# Reading an Acidic Loop: Edits to a Nanobody Against Acyl Carrier Protein

How does a binder hold a surface that is mostly negative charge with a small greasy patch beside it? The target is an acyl carrier protein from Kitasatospora, a member of the family that carries growing acyl chains during biosynthesis. At this site its D3, E57, D59, E85 and E87 supply acidity, V89, L90 and P91 supply a nonpolar patch, and G86 and G88 leave backbone within reach. A binder needs positive charge, polar groups that can pair with backbone, and some well-fitted nonpolar surface.

The binder is a nanobody, numbered sequentially along the chain shown. In the starting design, R56 forms salt bridges with target D3 and E57, K53 pairs with D59, R96 pairs with E87, and N33 hydrogen-bonds around E57, D59 and E87. Structures and outcomes here are all computed; nothing was measured in the laboratory, so real binding remains unknown.

Each variant is built on the template, the best design so far.

Target sequence: MTDIASEQIPDVISQLVNLIAPTKKDRIGPDTKLVSELGYHSLAMVQMGLTLEDVFEFDGLPQERASALETVQEITDLVRELLDEGEGVLPTVDHLQSIVVPLGGDWPPAS

Starting design, the first template: QVQLQESGGGLVQPGGSLRLSCAASGTILGLSNNGWYRQAPGKERELVASITKTDRTQYAESVEGRFTISRDNVKNTLYLQMNSLKPEDTAMYYCRDIRSNSWGQGTQVTVSS

## K53Q and R56Y

Q: Two positive CDR2 residues become neutral: K53 turns into glutamine and R56 into tyrosine. Can polarity and an aromatic ring stand in for charge?

A: The variant is far inferior by the score, and the template stays. K53 had a salt bridge with target D59; R56 had salt bridges with D3 and E57, contact with V89 and a hydrogen bond to the backbone of L90. The model no longer places the binder reliably. Probably the lost positive charge matters, though the edits are not separated.

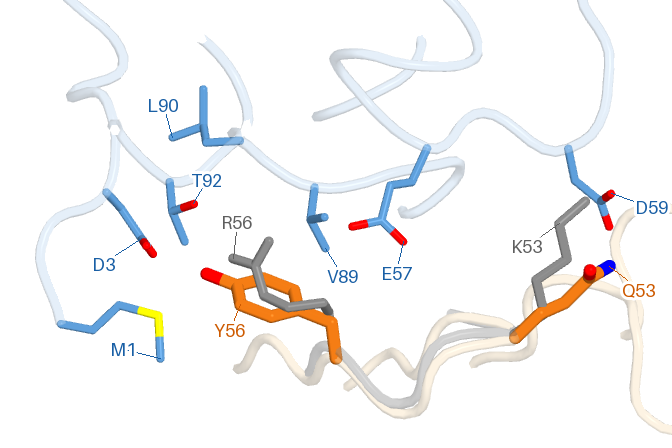
Close-up of R56Y and K53Q laid onto the earlier design's pose, with the old side chains gray, the new ones orange, and target residues M1, D3, E57, D59, V89, L90 and T92 blue. Here and below, any dashes link polar atoms that lie close in one sampled model; some don't hold up in repeat predictions, and the text doesn't count them.

## N33G and R56V

Q: In CDR1, N33 loses its side chain to glycine; in CDR2, R56 becomes the nonpolar valine. Does a slimmer, greasier surface suit the site?

A: It is a much poorer predicted binder, so the template is unchanged. N33's side chain had hydrogen-bonded to the backbone of target E57 and E87, while its own backbone bonded to D59. R56 had its acidic partners. No dependable placement remains, plausibly because neither replacement side chain can form hydrogen bonds or salt bridges.

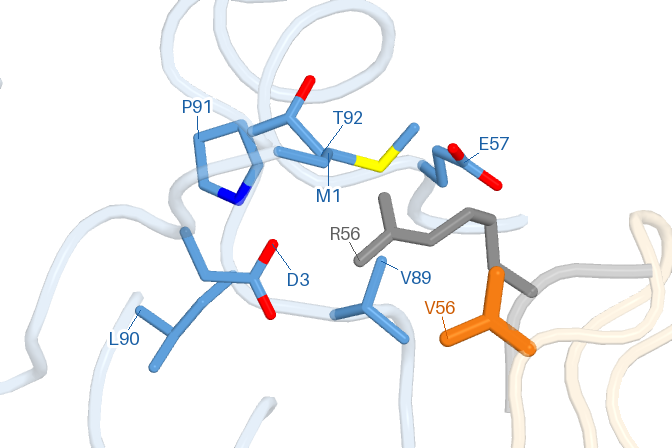
Close-up of R56V, with target residues M1, D3, E57, V89, L90, P91 and T92.

## L31I and N33R

Q: Both edits fall in CDR1. L31I swaps one nonpolar side chain for another of equal size, while N33R brings a long positive one. Does extra positive charge help near so much acid?

A: The modelled interface deteriorates severely, and the template stands. L31 had only a marginal contact with target D59, whereas N33 was bonded to E57, D59 and E87. With the new pair, the predicted pose cannot be trusted. Arginine is probably too large for asparagine's place, whatever its charge.

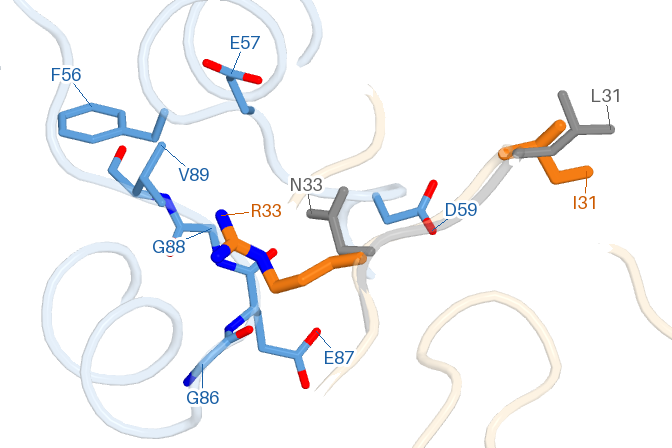
Close-up of N33R and L31I laid onto the earlier design's pose, with target residues F56, E57, D59, G86, E87, G88 and V89.

## T52V and D55G

Q: In CDR2, T52 trades its hydroxyl for a methyl group as valine, and D55 gives up a negative charge as glycine. Is the loop better or worse off?

A: Predicted affinity increases, and this variant becomes the template. T52 had hydrogen-bonded to target E57 and rested against E57 and V89; V52 loses that bond but lies against E57, G88 and V89. Position 55 has no steady contact before or after. Valine's nonpolar surface may suit V89, but the gain belongs to the pair.

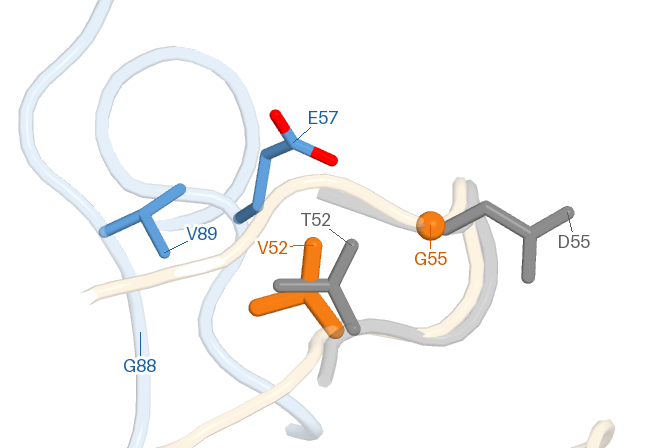
Close-up of T52V and D55G, with target residues E57, G88 and V89.

## S50T and R99G

Q: S50 in CDR2 gains a methyl group as threonine, while R99 in CDR3 is cut back to glycine. Can the binder spare an arginine here?

A: This is a better predicted binder, and it becomes the template. S50 had packed against target G86; T50 touches G86, G88 and V89 only lightly. Position 99 keeps its backbone hydrogen bond to D59, which needs no side chain. Nearby, Q58 gives up a bond to the backbone of L83, gains one to that of L90 and rests on V89. Which edit matters more is unresolved.

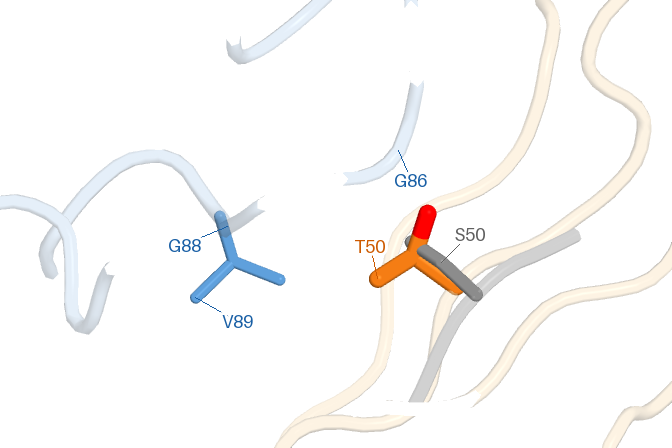
Close-up of S50T, with target residues G86, G88 and V89.

## L31N and I98N

Q: Two nonpolar residues, L31 in CDR1 and I98 in CDR3, both become asparagine. Does the site prefer polar groups there?

A: The variant is superior by the score and is carried forward as the template. I98 had packed on target E87; N98 instead hydrogen-bonds to the backbone of G86. N31 makes no steady contact. A polar side chain probably suits position 98, but S32, R96 and G99 each lose a hydrogen bond, so the contacts explain the gain only in part.

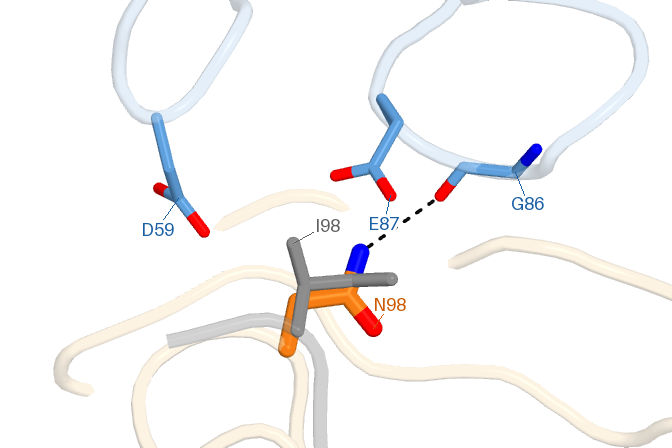
Close-up of I98N, with target residues D59, G86 and E87.

## T57L and G99N

Q: T57 in CDR2 becomes the greasier leucine, and G99 in CDR3 acquires a polar side chain as asparagine. Do these additions find partners?

A: Predicted affinity decreases, plainly though not drastically, and the template stays. Position 57 still only grazes target V89, and position 99 still only grazes D59. S32 even regains a hydrogen bond to D59. These contacts do not explain the decline.

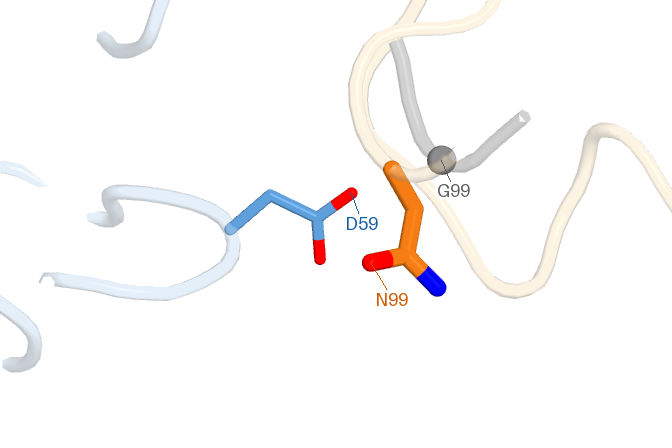
Close-up of G99N, with target residue D59.

## T54L and R56Y

Q: Within CDR2, T54 loses its hydroxyl to leucine and R56 exchanges its charge for tyrosine's ring. Can bulk replace polar contacts?

A: The modelled interface deteriorates greatly, leaving the template in place. T54 had hydrogen-bonded to target E57, which L54 merely brushes. R56 had bridged D3 and E57 and packed on V89 and P91; Y56 only grazes E57 and V89. K53 also loses its salt bridge with D59. Tyrosine's lack of positive charge is a likely cause, with leucine's share unknown.

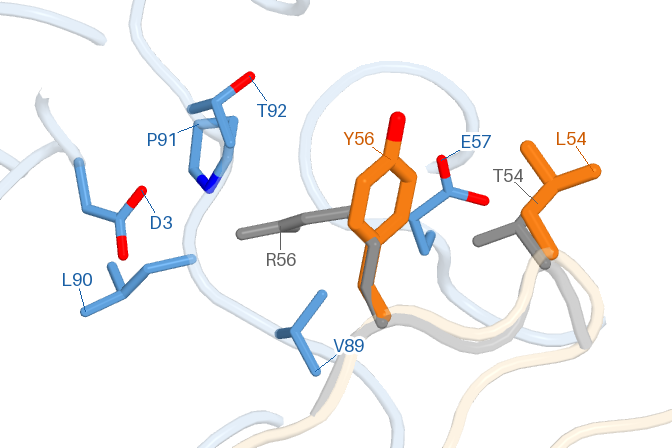
Close-up of R56Y and T54L, with target residues D3, E57, V89, L90, P91 and T92.

## Q58N and N98I

Q: Q58 in CDR2 is shortened to asparagine, and N98 in CDR3 returns to isoleucine. How much do these two amides matter?

A: The variant is expected to reduce affinity greatly, and the template holds. Q58 had packed on target V89 and L90 and bonded to the backbone of L90; N58 barely reaches V89. I98 packs on E87 but loses the bond to the backbone of G86. T50 and G99 gain hydrogen bonds, evidently without compensating. The shorter amide may fall short of L90, though the edits remain entangled.

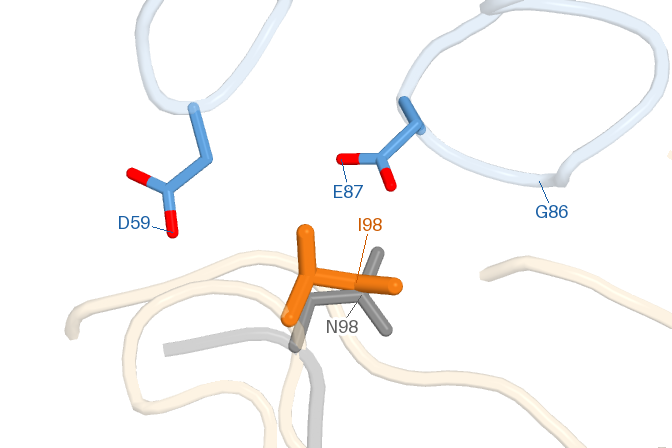
Close-up of N98I, with target residues D59, G86 and E87.

## R56G and N98I

Q: R56 in CDR2 is stripped to glycine, while N98 in CDR3 again becomes isoleucine. What remains without the long, charged side chain?

A: This is a far poorer predicted binder, and the template is kept. R56's salt bridges with target D3 and E57 vanish, leaving G56 with a faint touch on V89. I98 swaps the G86 backbone bond for packing on E87. Hydrogen bonds return at S32, R96 and G99, yet the score falls, probably because glycine offers no charge.

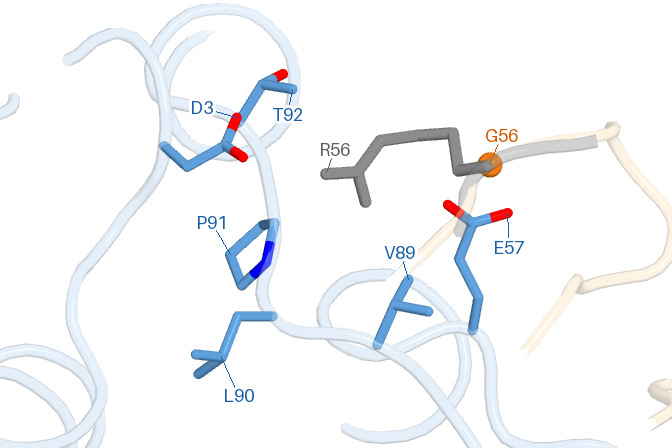
Close-up of R56G, with target residues D3, E57, V89, L90, P91 and T92.

## S32R and N33S

Q: In CDR1, S32 grows into a positive arginine and N33 shrinks to serine. Can a neighbor's charge cover for a smaller polar group?

A: The variant is far inferior by the score, so the template remains. The pose shifts: R32 finds no steady target contact, and S33 has none of N33's bonds to E57, D59 and E87. K53 loses its salt bridge with D59 too. Serine is perhaps too short to replace asparagine, but S32R may share the blame.

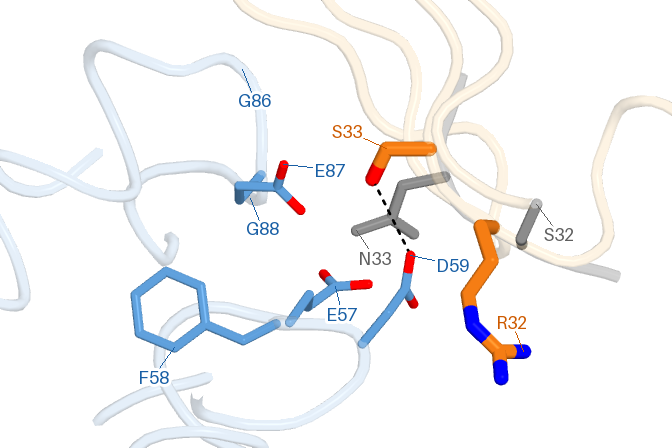
Close-up of N33S and S32R, with target residues E57, F58, D59, G86, E87 and G88.

## T50H and V52Y

Q: Two compact CDR2 residues take on rings: T50 becomes histidine and V52 becomes tyrosine. Is there room for aromatic surface?

A: Predicted affinity decreases sharply, and the template stands. T50 had lightly touched target G86, G88 and V89, while V52 packed on E57, G88 and V89. The prediction now settles on no trustworthy arrangement. The added bulk is a reasonable suspect, with the two positions not told apart.

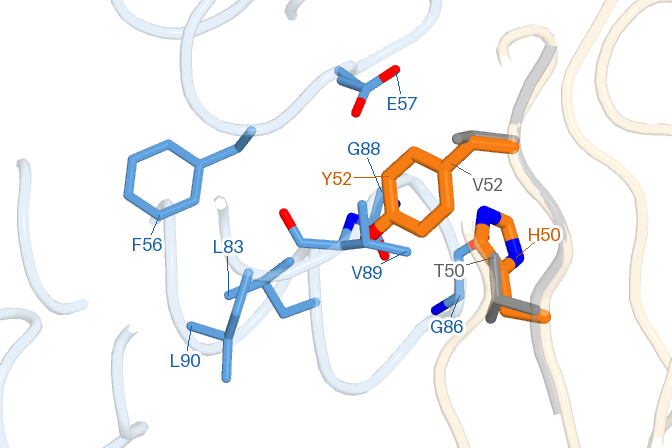
Close-up of V52Y and T50H laid onto the earlier design's pose, with target residues F56, E57, L83, G86, G88, V89 and L90.

## N33F and R56E

Q: N33 in CDR1 becomes the bulky, nonpolar phenylalanine, and R56 in CDR2 has its charge reversed as glutamate. How does the acidic surface respond?

A: The modelled interface deteriorates drastically, and the template is unchanged. N33's hydrogen bonds and R56's salt bridges with target D3 and E57 are both at stake, and no credible pose emerges. Glutamate would likely be repelled by those acids, while phenylalanine's part cannot be isolated.

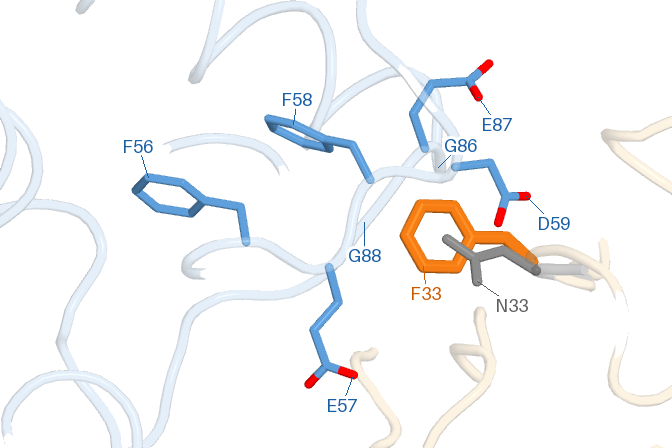
Close-up of N33F laid onto the earlier design's pose, with target residues F56, E57, F58, D59, G86, E87 and G88.

## N33K and R96Y

Q: Positive charge arrives in CDR1 as N33 becomes lysine, and leaves CDR3 as R96 becomes tyrosine. Does it matter where the charge sits?

A: It is a far poorer predicted binder, and the template stays. N33 had bonded to target E57, D59 and E87, and R96 had a salt bridge with E87. The new binder has no reliably predicted seat. Tyrosine cannot replace R96's charge, and lysine apparently does not make up for it.

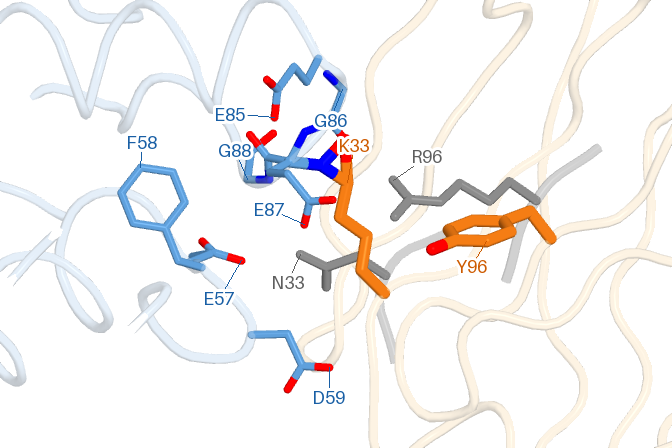
Close-up of N33K and R96Y, with target residues E57, F58, D59, E85, G86, E87 and G88.

## T50S and V52T

Q: Two CDR2 residues return to their starting identities: T50 to serine and V52 to threonine. Is a regained hydroxyl worth two lost methyl groups?

A: The variant is expected to reduce affinity greatly, so the template holds. T52 recovers its hydrogen bond to target E57 but loses contact with G88; S50 no longer touches V89. Q58 also loses its contacts with L90. Less nonpolar surface near V89 may be the cost, shared between the edits.

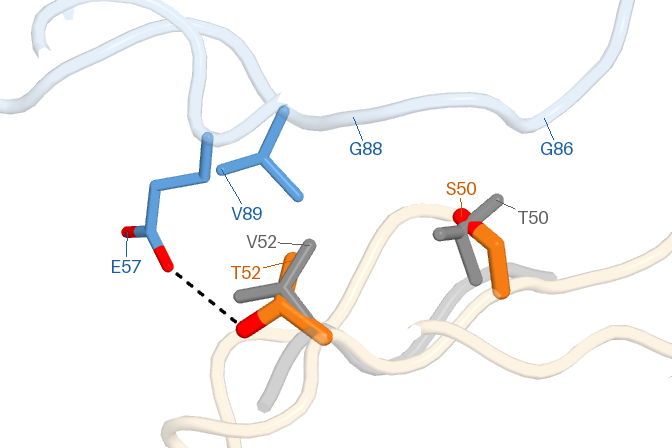
Close-up of V52T and T50S, with target residues E57, G86, G88 and V89.

## V52E and R96T

Q: V52 in CDR2 takes on a negative charge as glutamate, and R96 in CDR3 loses its positive one as threonine. Can the site accept this shift?

A: The variant is greatly inferior by the score, and the template is retained. V52 had packed on target E57, G88 and V89, and R96 had paired with E87. No pose is predicted with confidence. Both edits make the binder less positive, a probable handicap against acidic residues.

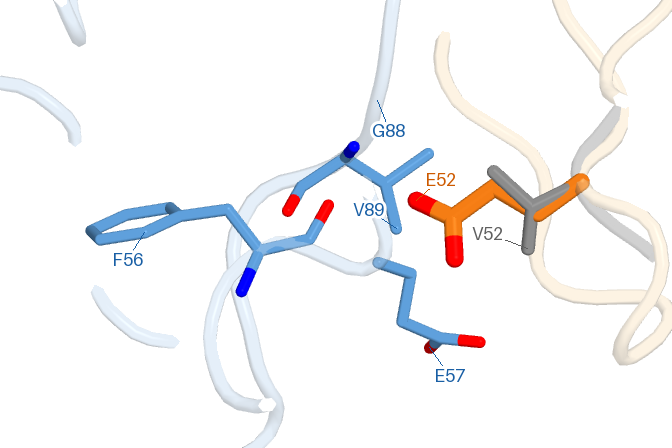
Close-up of V52E laid onto the earlier design's pose, with target residues F56, E57, G88 and V89.

## The best design

The last template is the overall best. It carries L31N, S50T, T52V, D55G, I98N and R99G, and is a far better predicted binder than the starting design, with a confidently modelled interface.

Best design: QVQLQESGGGLVQPGGSLRLSCAASGTILGNSNNGWYRQAPGKERELVATIVKTGRTQYAESVEGRFTISRDNVKNTLYLQMNSLKPEDTAMYYCRDNGSNSWGQGTQVTVSS

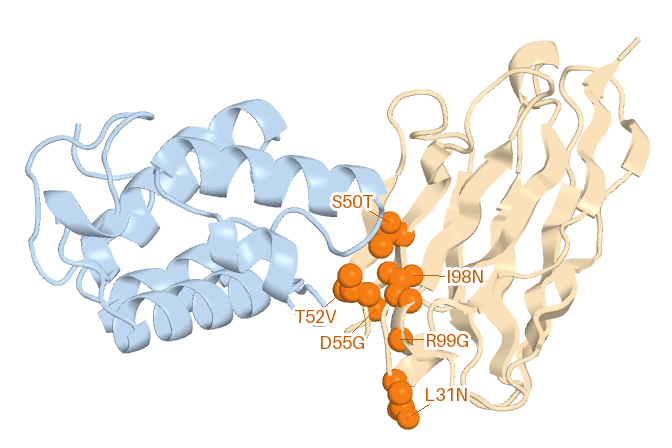
The whole final complex, with the target pale blue, the binder pale orange, and the side chains that differ from the start shown as orange spheres.

## What this target wants from a binder

The predictions favor matching the acidic surface with positive charge at fixed places. Binder R56 is the clearest case: tyrosine, valine, glycine and glutamate all fare far worse there, though always beside another edit. K53, facing target D59, and R96, facing E87, also look worth keeping, on thinner evidence.

Position 33 favors asparagine. Glycine, serine, arginine, lysine and phenylalanine all accompany large predicted losses, so neither size nor charge alone seems to replace it.

Beside target V89, the predictions favor compact side chains: valine at 52 and threonine at 50. Rings at both positions, or glutamate at 52, appear in much poorer variants. At 98, asparagine looks preferable to isoleucine, and at 58 glutamine looks preferable to asparagine, but companion edits blur both comparisons. Glycine at 99 is tolerated, and T54's hydroxyl is probably useful.

What to avoid, then, is removing or reversing positive charge opposite the acids, crowding the V89 patch, and assuming that a regained hydrogen bond guarantees a better predicted interface.